# Nanobody design against an ArsC family protein

The target is an ArsC family protein from Pseudomonadota.

Target sequence: MFKLYGIKNCNTVKKSVDWLHSKKIDFEFMDVKKVSLDVVLLKQWVNDLPDGYSWETLVNRSGTTWRKLDDEQKKQADTQSGSFNLIIEKPSIMKRPVITKENHILTIGFNELIFSERLL

Starting nanobody, numbered sequentially: QVQLVESGGGLVQAGGSLRLSCAASGRSFSDYHMGWFRQAPGKERDIVAAILKGGGSTYYADSVKGRFTISRDNAKNTVYLQMNSLKPEDTAVYYCNADRPSKNDDENTNSWGQGTQVTVSS

The predicted pose of the binder on its target:
Amino acid sequence: MFKLYGIKNCNTVKKSVDWLHSKKIDFEFMDVKKVSLDVVLLKQWVNDLPDGYSWETLVNRSGTTWRKLDDEQKKQADTQSGSFNLIIEKPSIMKRPVITKENHILTIGFNELIFSERLL
Amino acid sequence: QVQLVESGGGLVQAGGSLRLSCAASGRSFSDYHMGWFRQAPGKERDIVAAILKGGGSTYYADSVKGRFTISRDNAKNTVYLQMNSLKPEDTAVYYCNADRPSKNDDENTNSWGQGTQVTVSS
């Protein structure tokens, strides 16, 4: 069973959900504003990332949430533990969606070619 | 964004072969995942094959496995689809797609070619 971690009113999440429905792939939606992410899960996620991802991939450094951070908060993202704390405190800073199977990340963000390679 | 131009389509007898090429213009071709999609008349466009950046990971739709091979040449900014043992069911417009990993939720990173017709006669 796939789990899709995201925020309901996000265009990238909508594109991902629409794609999964079009391929008739079952998944559980995990609203990151309601489901508390914790350090144990985040450590498990980054322990076995697919090629092309790192723990840094999880933090969106291009969005509004990032731009509203002060310099001390942005400095937290220089380390893995700091990035986990930012994600837990401000879930909207995490790139979305994160799609997992058995608590392992398969994809971060929407990319139809990666989705096809990793989810089909 | 990159601009994509497909070539190599045409009319071929069943059992024959064609090689499609997709030339990309623009910077950073090596950062893009590349793929081929096709759309038969009256059907939705659907994925045929993908080759991820780095060139090691590929995907093939079940209907083309063992017959089609996707490859890329980053020095020539080109992706290829070798199509062997063609069947009438492979008749479609074939589209090249390039997609760069998104940096944020709002970024549109897809580029599509104009398409090339492949017609396989019985």
């Amino acid at each position: 069973m796939f789990k899709l971690y995201g925020i309901k009113n996000c265009n990238t999440v909508k594109k991902s959900v629409d794609w999964l429905h079009s391929k008739k792939i079952d998944f559980e939606f995990m609203d990151v504003k309601k489901v508390s992410l914790d350090v144990v899960l985040l450590k498990q996620w980054v322990n076995d990332l697919p090629d092309g991802y790192s723990w840094e991939t999880l933090v969106n450094r291009s969005g509004t949430t990032w731009r509203k951070l002060d310099d001390e908060q942005k400095k937290q993202a220089d380390t893995q533990s700091g990035s986990f704390n930012l994600i837990i405190e401000k879930p909207s800073i995490m790139k979305r969606p994160v799609i997992t199977k058995e608590n392992h990340i398969l994809t971060i963000g929407f990319n139809e070619l990666i989705f096809s390679e990793r989810l089909l | 964004q990159v601009q994509l131009v497909e070539s190599g389509g045409g009319l071929v007898q069943a059992g024959g072969s064609l090689r499609l090429s997709c030339a990309a213009s623009g910077r950073s071709f090596s950062d893009y995942h590349m793929g081929w999609f096709r759309q038969a008349p009256g059907k939705e466009r659907d994925i045929v094959a993908a080759i991820l950046k780095g060139g090691g990971s590929t995907y093939y739709a079940d209907s083309v496995k063992g017959r089609f091979t996707i490859s890329r040449d980053n020095a020539k900014n080109t992706v290829y689809l070798q199509m062997n043992s063609l069947k009438p069911e492979d008749t479609a417009v074939y589209y090249c797609n390039a997609d760069r990993p998104s940096k944020n939720d709002d970024e549109n990173t897809n580029s599509w070619g104009q398409g090339t017709q492949v017609t396989v006669s019985s």

All structures and effects on binding described here are a model's predictions, plausible but unmeasured.

## Step 1: D99N+D105S+N108P

In the binder's CDR3, Asp99 rests against target Asn111, Asp105 makes a backbone hydrogen bond to target Thr12, and Asn108 has no lasting partner. The variant is a better predicted binder and becomes the baseline.

Asn99 hydrogen-bonds to target Asn111 and meets Leu113, Pro108 lies against Asn111, and Ser105 makes only faint contact. Binder Lys103 and Asn104 gain contacts with target Lys95 and Arg61, respectively, although binder Asp46 now sits near the like-charged target Glu112. The new hydrogen bonds and a stiffer loop may both help.

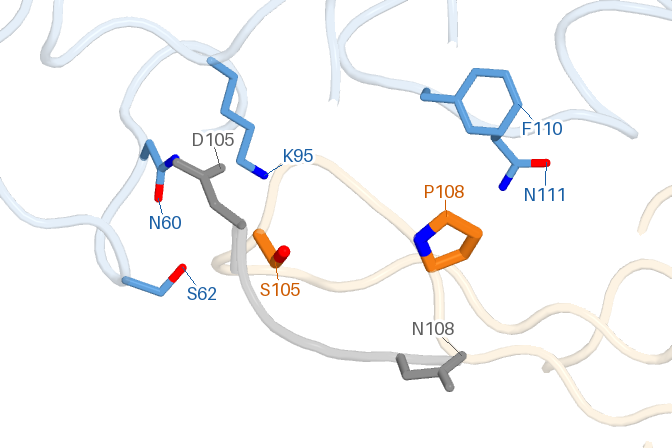
D105S and N108P, with old side chains gray and new ones orange, near target Asn60, Ser62, Lys95 and Asn111 in blue. Dashes in these pictures mark polar contacts in a single prediction; some don't hold up in repeat predictions, and the text doesn't count them.

## Step 2: L52H+Y59N+P101L+S105D

In CDR2, Leu52 covers target Leu113, Ile114 and Glu117, while Tyr59 lies against target Ser116, Glu117 and Leu120. Binder Pro101 and Ser105 only graze the surface. The set is predicted to diminish binding sharply, and no reliable complex emerges. Polar replacements may suit this partly hydrophobic patch poorly.

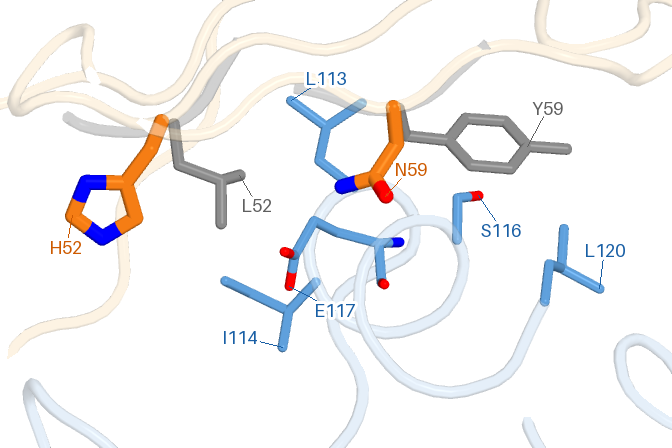
Y59N and L52H, overlaid on the baseline pose, beside target Leu113, Glu117 and Leu120.

## Step 3: L52M+N104Y+D106N

Besides Leu52 on the target's Leu113 helix, this step changes two CDR3 residues. Asn104 contacts target Arg61 and hydrogen-bonds with Ser62, and Asp106 bonds to target Asn60 and the backbones of Arg96 and Phe110. The result is a much poorer predicted binder with no dependable placement. A bulky ring or the lost charge could upset this polar network.

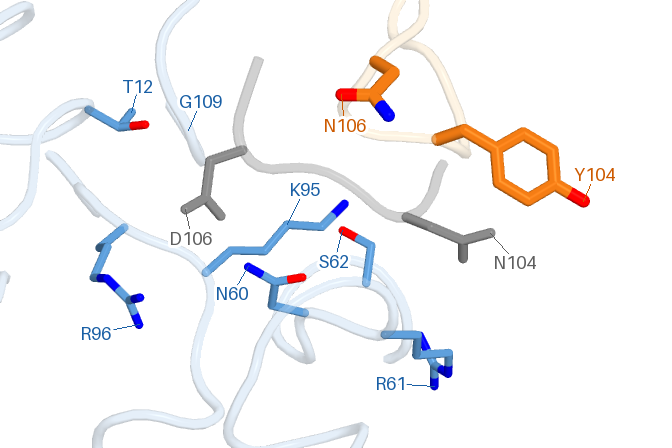
D106N and N104Y on the baseline pose, near target Asn60, Arg61, Ser62 and Arg96.

## Step 4: G35N+L52F

Binder Gly35 skims target Leu113, which binder Leu52 also contacts. Enlarging both is predicted to diminish binding greatly, leaving the new contacts uncertain. Crowding around Leu113 is a plausible cause.

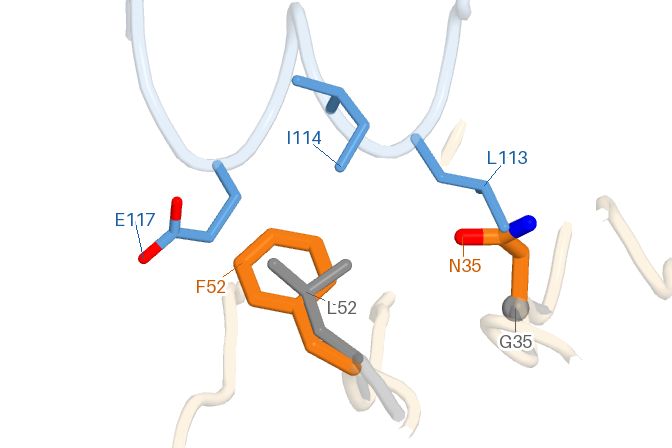
L52F and G35N on the baseline pose, facing target Leu113, Ile114 and Glu117.

## Step 5: G35L+Y59L+N99R+E107M

Binder Gly35 and Tyr59 face the Leu113 helix, Asn99 bonds to target Asn111, and Glu107 bonds to target Thr12 and forms a salt bridge with Lys15. This variant is a far poorer predicted binder and cannot be placed with confidence. Methionine cannot keep the salt bridge, and arginine may be too long for the space beside Asn111.

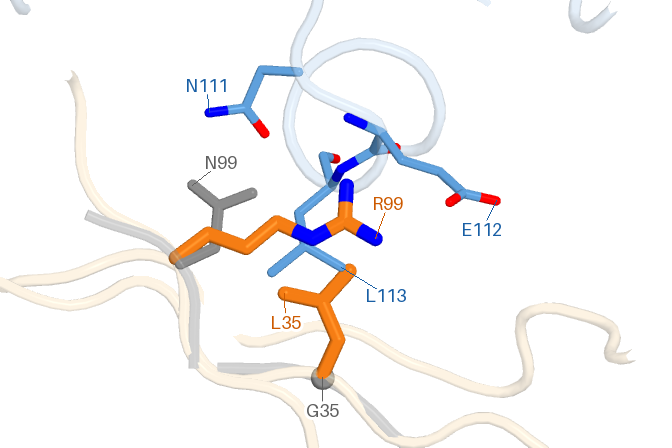
N99R and G35L on the baseline pose, near target Asn111, Glu112 and Leu113.

## Step 6: Y59V+S102K+E107D

Binder Tyr59 spans target Ser116, Glu117 and Leu120, Ser102 brushes target Lys95, and Glu107 pairs with target Lys15. The substitutions are predicted to diminish binding severely, with no trustworthy pose. Valine and aspartate may fall short of the old partners, and the added lysine could repel Lys95.

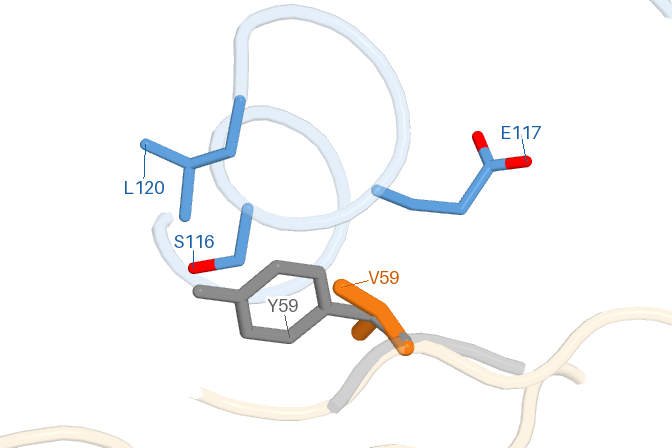
Y59V beside target Ser116, Glu117 and Leu120.

## Step 7: G35K+L52I+T58G+Y59L

All four binder positions face the target's Leu113 helix, Leu52 and Tyr59 closely, Gly35 and Thr58 marginally. A much poorer predicted binder results, its orientation unresolved. Lysine near a hydrophobic side chain and the loss of the tyrosine ring are both possible costs.

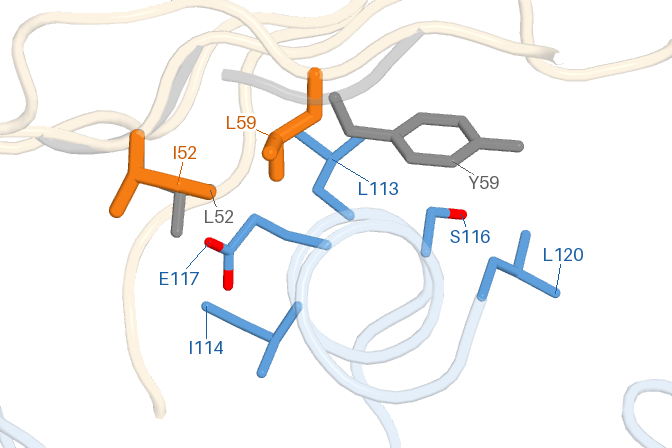
Y59L and L52I on the baseline pose, against target Leu113, Ile114, Glu117 and Leu120.

## Step 8: K53A+G55S+P101Q+N110T

Binder Lys53, Gly55 and Asn110 have no consistent target contact, and Pro101 just reaches target Asn111. The combination is predicted to boost binding and becomes the baseline.

Gln101 hydrogen-bonds to Asn111, Ser55 grazes target Asp51, and Ala53 and Thr110 remain without steady partners. Binder Asp46 no longer sits close to target Glu112, while Asp106 loses its bond to target Asn60. The added hydrogen bond and eased repulsion may explain the gain, though no substitution is tested alone.

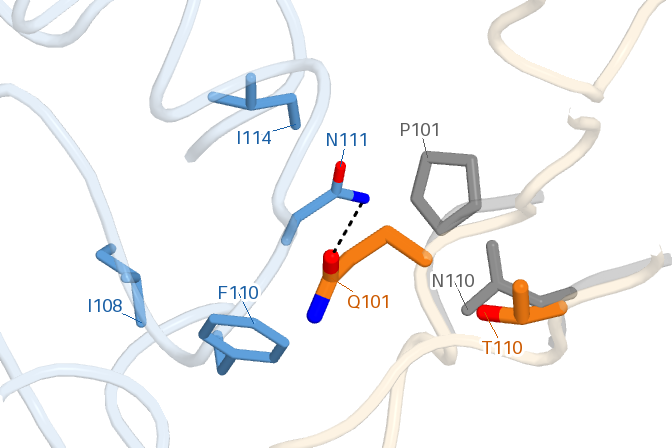
P101Q and N110T with target Ile108, Phe110, Asn111 and Ile114.

## Step 9: G35F+D106Y+P108Q

Binder Asp106 touches target Thr12 and bonds to the backbones of Arg96 and Phe110. Gly35 lightly meets target Leu113, as Pro108 does target Phe110 and Asn111. The variant is a far poorer predicted binder, without a credible pose. Aromatic rings probably fit badly where such small residues sit.

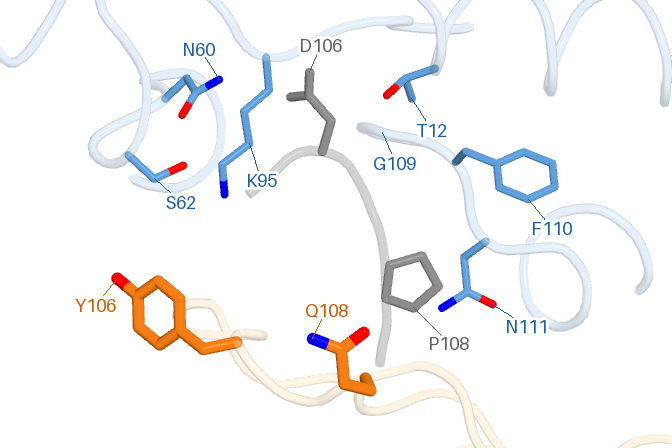
D106Y and P108Q on the baseline pose, near target Thr12, Lys95, Phe110 and Asn111.

## Step 10: H33P+T109I

His33 in CDR1 lies on target Leu113 and Ile114, whereas binder Thr109 has no regular partner. This pair is predicted to boost binding and is carried into the baseline.

Pro33 keeps both hydrophobic contacts, and Ile109 gains none. Binder Asn99 engages target Asn111 more fully, and Gln101 trades its Asn111 bond for contact with target Tyr53. Binder Leu52 loses target Leu113, and Asn104 loses a bond to target Ser62. A compact, nonpolar proline may suit the patch and let CDR3 resettle, but Ile109 could contribute indirectly.

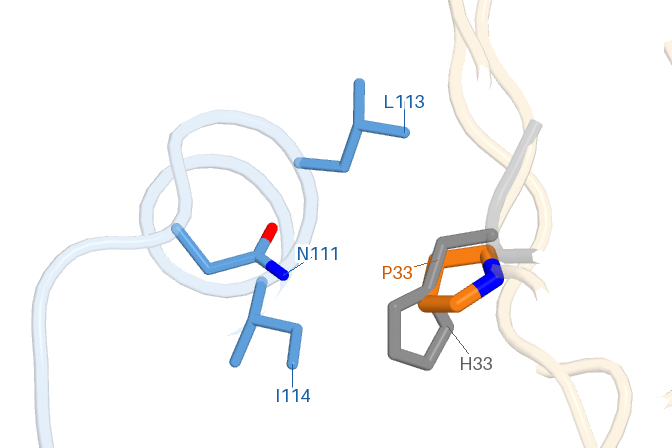
H33P beside target Asn111, Leu113 and Ile114.

## Step 11: Y59W+N97D+R100Y+Q101L

Binder Gln101 rests on target Tyr53 and bonds to the backbone of Ile108. Tyr59 covers the target around Glu117, while Asn97 and Arg100 skim target Leu113 and Asn111, respectively. These changes are predicted to diminish binding greatly, and the complex is poorly defined. Leucine cannot supply the glutamine's side-chain hydrogen bond, and tryptophan may be oversized.

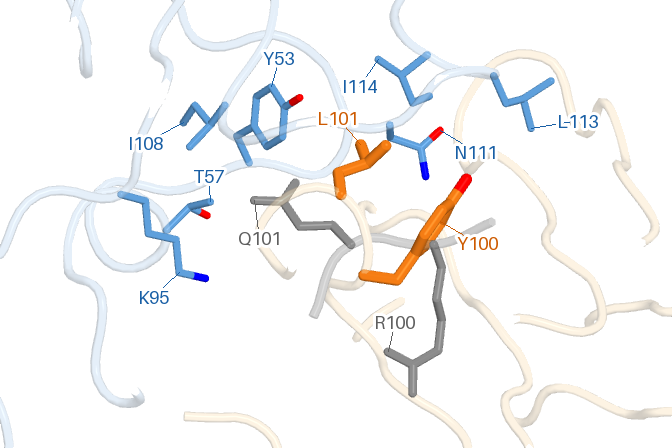
Q101L and R100Y near target Tyr53, Ile108 and Asn111.

## Step 12: P33H+Q101E+S105D+P108T

In the baseline, Pro33 contacts target Leu113 and Ile114, Gln101 engages target Tyr53 and Ile108, Ser105 brushes target Lys95, and Pro108 leans on target Phe110. The outcome is a much poorer predicted binder.

His33 keeps the same partners, but Glu101 loses Tyr53 and Ile108, and Thr108 and Asp105 make only glancing contact. Binder Asn99 and Asn104 lose backbone hydrogen bonds to target Asn111 and Arg61. The pattern suggests a general loosening of CDR3.

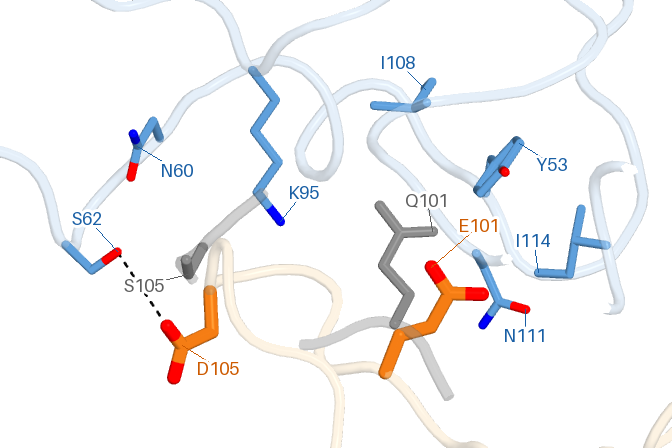
Q101E and S105D near target Tyr53, Ser62, Lys95 and Ile108.

## Step 13: T58Y+N99S+R100L

Binder Asn99 bonds to target Asn111 through both backbone and side chain, while Thr58 and Arg100 hardly reach target Glu117 and Asn111. The variant is a poorer predicted binder.

Ser99 keeps the backbone bond and contact with target Leu113 but loses the side-chain bond, and Tyr58 and Leu100 stay peripheral. Binder Gln101 leaves target Tyr53, although Asn104, Glu107 and Pro108 gain contacts. Serine may be too short to engage Asn111 fully.

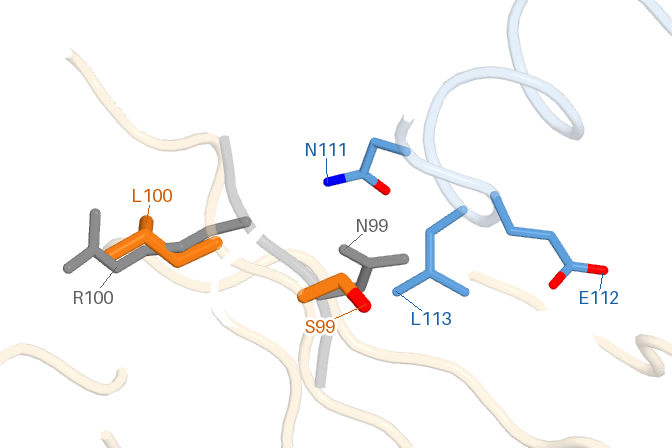
N99S and R100L beside target Asn111, Glu112 and Leu113.

## Step 14: M34V+N97Y+N104Q+P108S

Binder Met34 and Asn97 sit at the edge of target Leu113, Asn104 pairs backbone to backbone with target Arg61, and Pro108 meets target Phe110. Replacing them is predicted to diminish binding steeply, and no convincing pose remains. The contacts do not single out a cause, though losing proline may relax the loop.

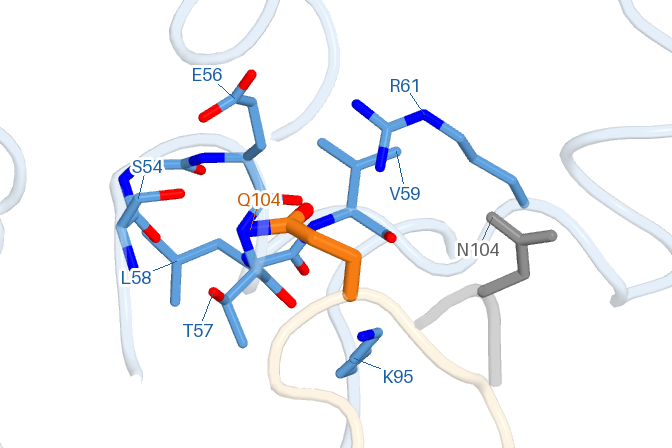
N104Q on the baseline pose, near target Thr57, Val59, Arg61 and Lys95.

## Step 15: P33R+Y59T+P108Q

Each of these binder rings touches a hydrophobic part of the target: Pro33 at Leu113 and Ile114, Tyr59 at Leu120, and Pro108 at Phe110. The design is a far poorer predicted binder of uncertain placement. Polar or charged replacements probably cover those surfaces less well.

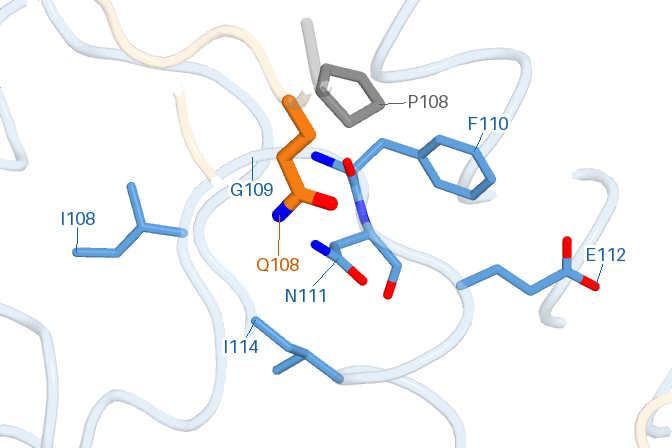
P108Q on the baseline pose, near target Gly109, Phe110 and Asn111.

## Step 16: P33M+Y59Q+E107H

Binder Pro33 and Tyr59 lie along the target's Leu113 helix, while Glu107 bonds to target Asn11 and pairs with Lys15. The set is predicted to diminish binding heavily, with no reliable view of the new contacts. Losing the negative charge and the aromatic ring together is a likely reason.

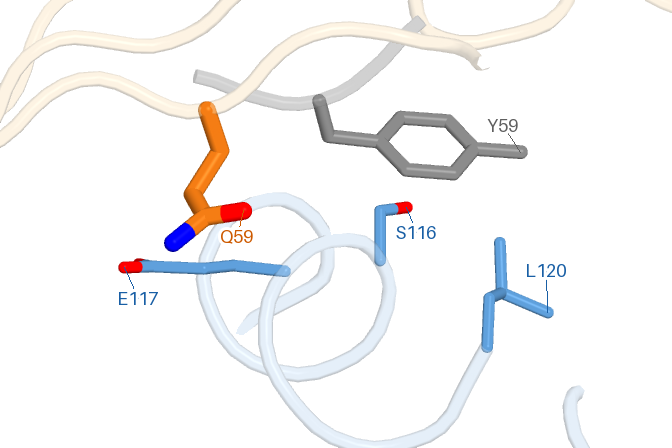
Y59Q beside target Ser116, Glu117 and Leu120.

## The resulting design

The best design is the baseline from step 10, a far better predicted binder than the start, with a confidently modelled interface. It carries H33P+K53A+G55S+D99N+P101Q+D105S+N108P+T109I+N110T.

Final sequence: QVQLVESGGGLVQAGGSLRLSCAASGRSFSDYPMGWFRQAPGKERDIVAAILAGSGSTYYADSVKGRFTISRDNAKNTVYLQMNSLKPEDTAVYYCNANRQSKNSDEPITSWGQGTQVTVSS

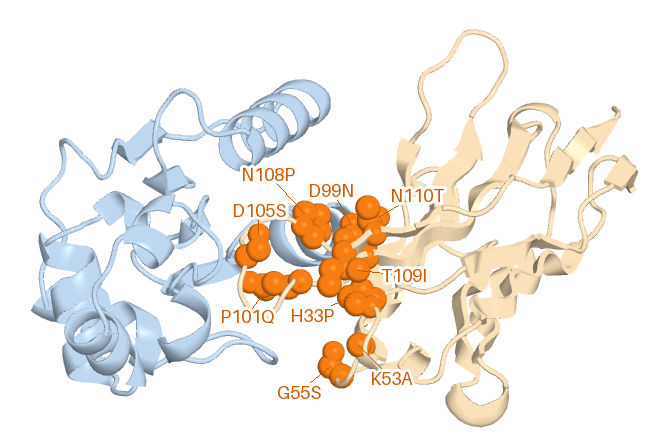
The final complex, with the target pale blue, the binder pale orange and side chains that differ from the start as orange spheres.

## What this target wants from a binder

Because substitutions always come in groups, preferences at single positions are inferences. Around target Leu113 and Ile114, the predictions favor nonpolar cover from binder Pro33, Phe37, Ala50 and Leu52, with glycine at 35. Binder Tyr59 extends that cover over target Ser116, Glu117 and Leu120.

In CDR3, they favor neutral amides: Asn99 for target Asn111, Gln101 for target Tyr53 and the Ile108 backbone, and Asn104 for target Arg61. Proline at 108 appears to suit target Phe110. Acidic residues complete the modelled interface, with Asp106 at target Thr12, Lys95 and Arg96, Glu107 at target Lys15, and the unvaried Asp46 at target Lys23.

The predictions argue against enlarging binder Gly35 or replacing Leu52, Tyr59, Asn104, Asp106 or Glu107. Every variant that does so is a far poorer predicted binder, even when the replacement is conservative. The predicted gains come from sets that leave these residues in place and adjust the loop positions around them.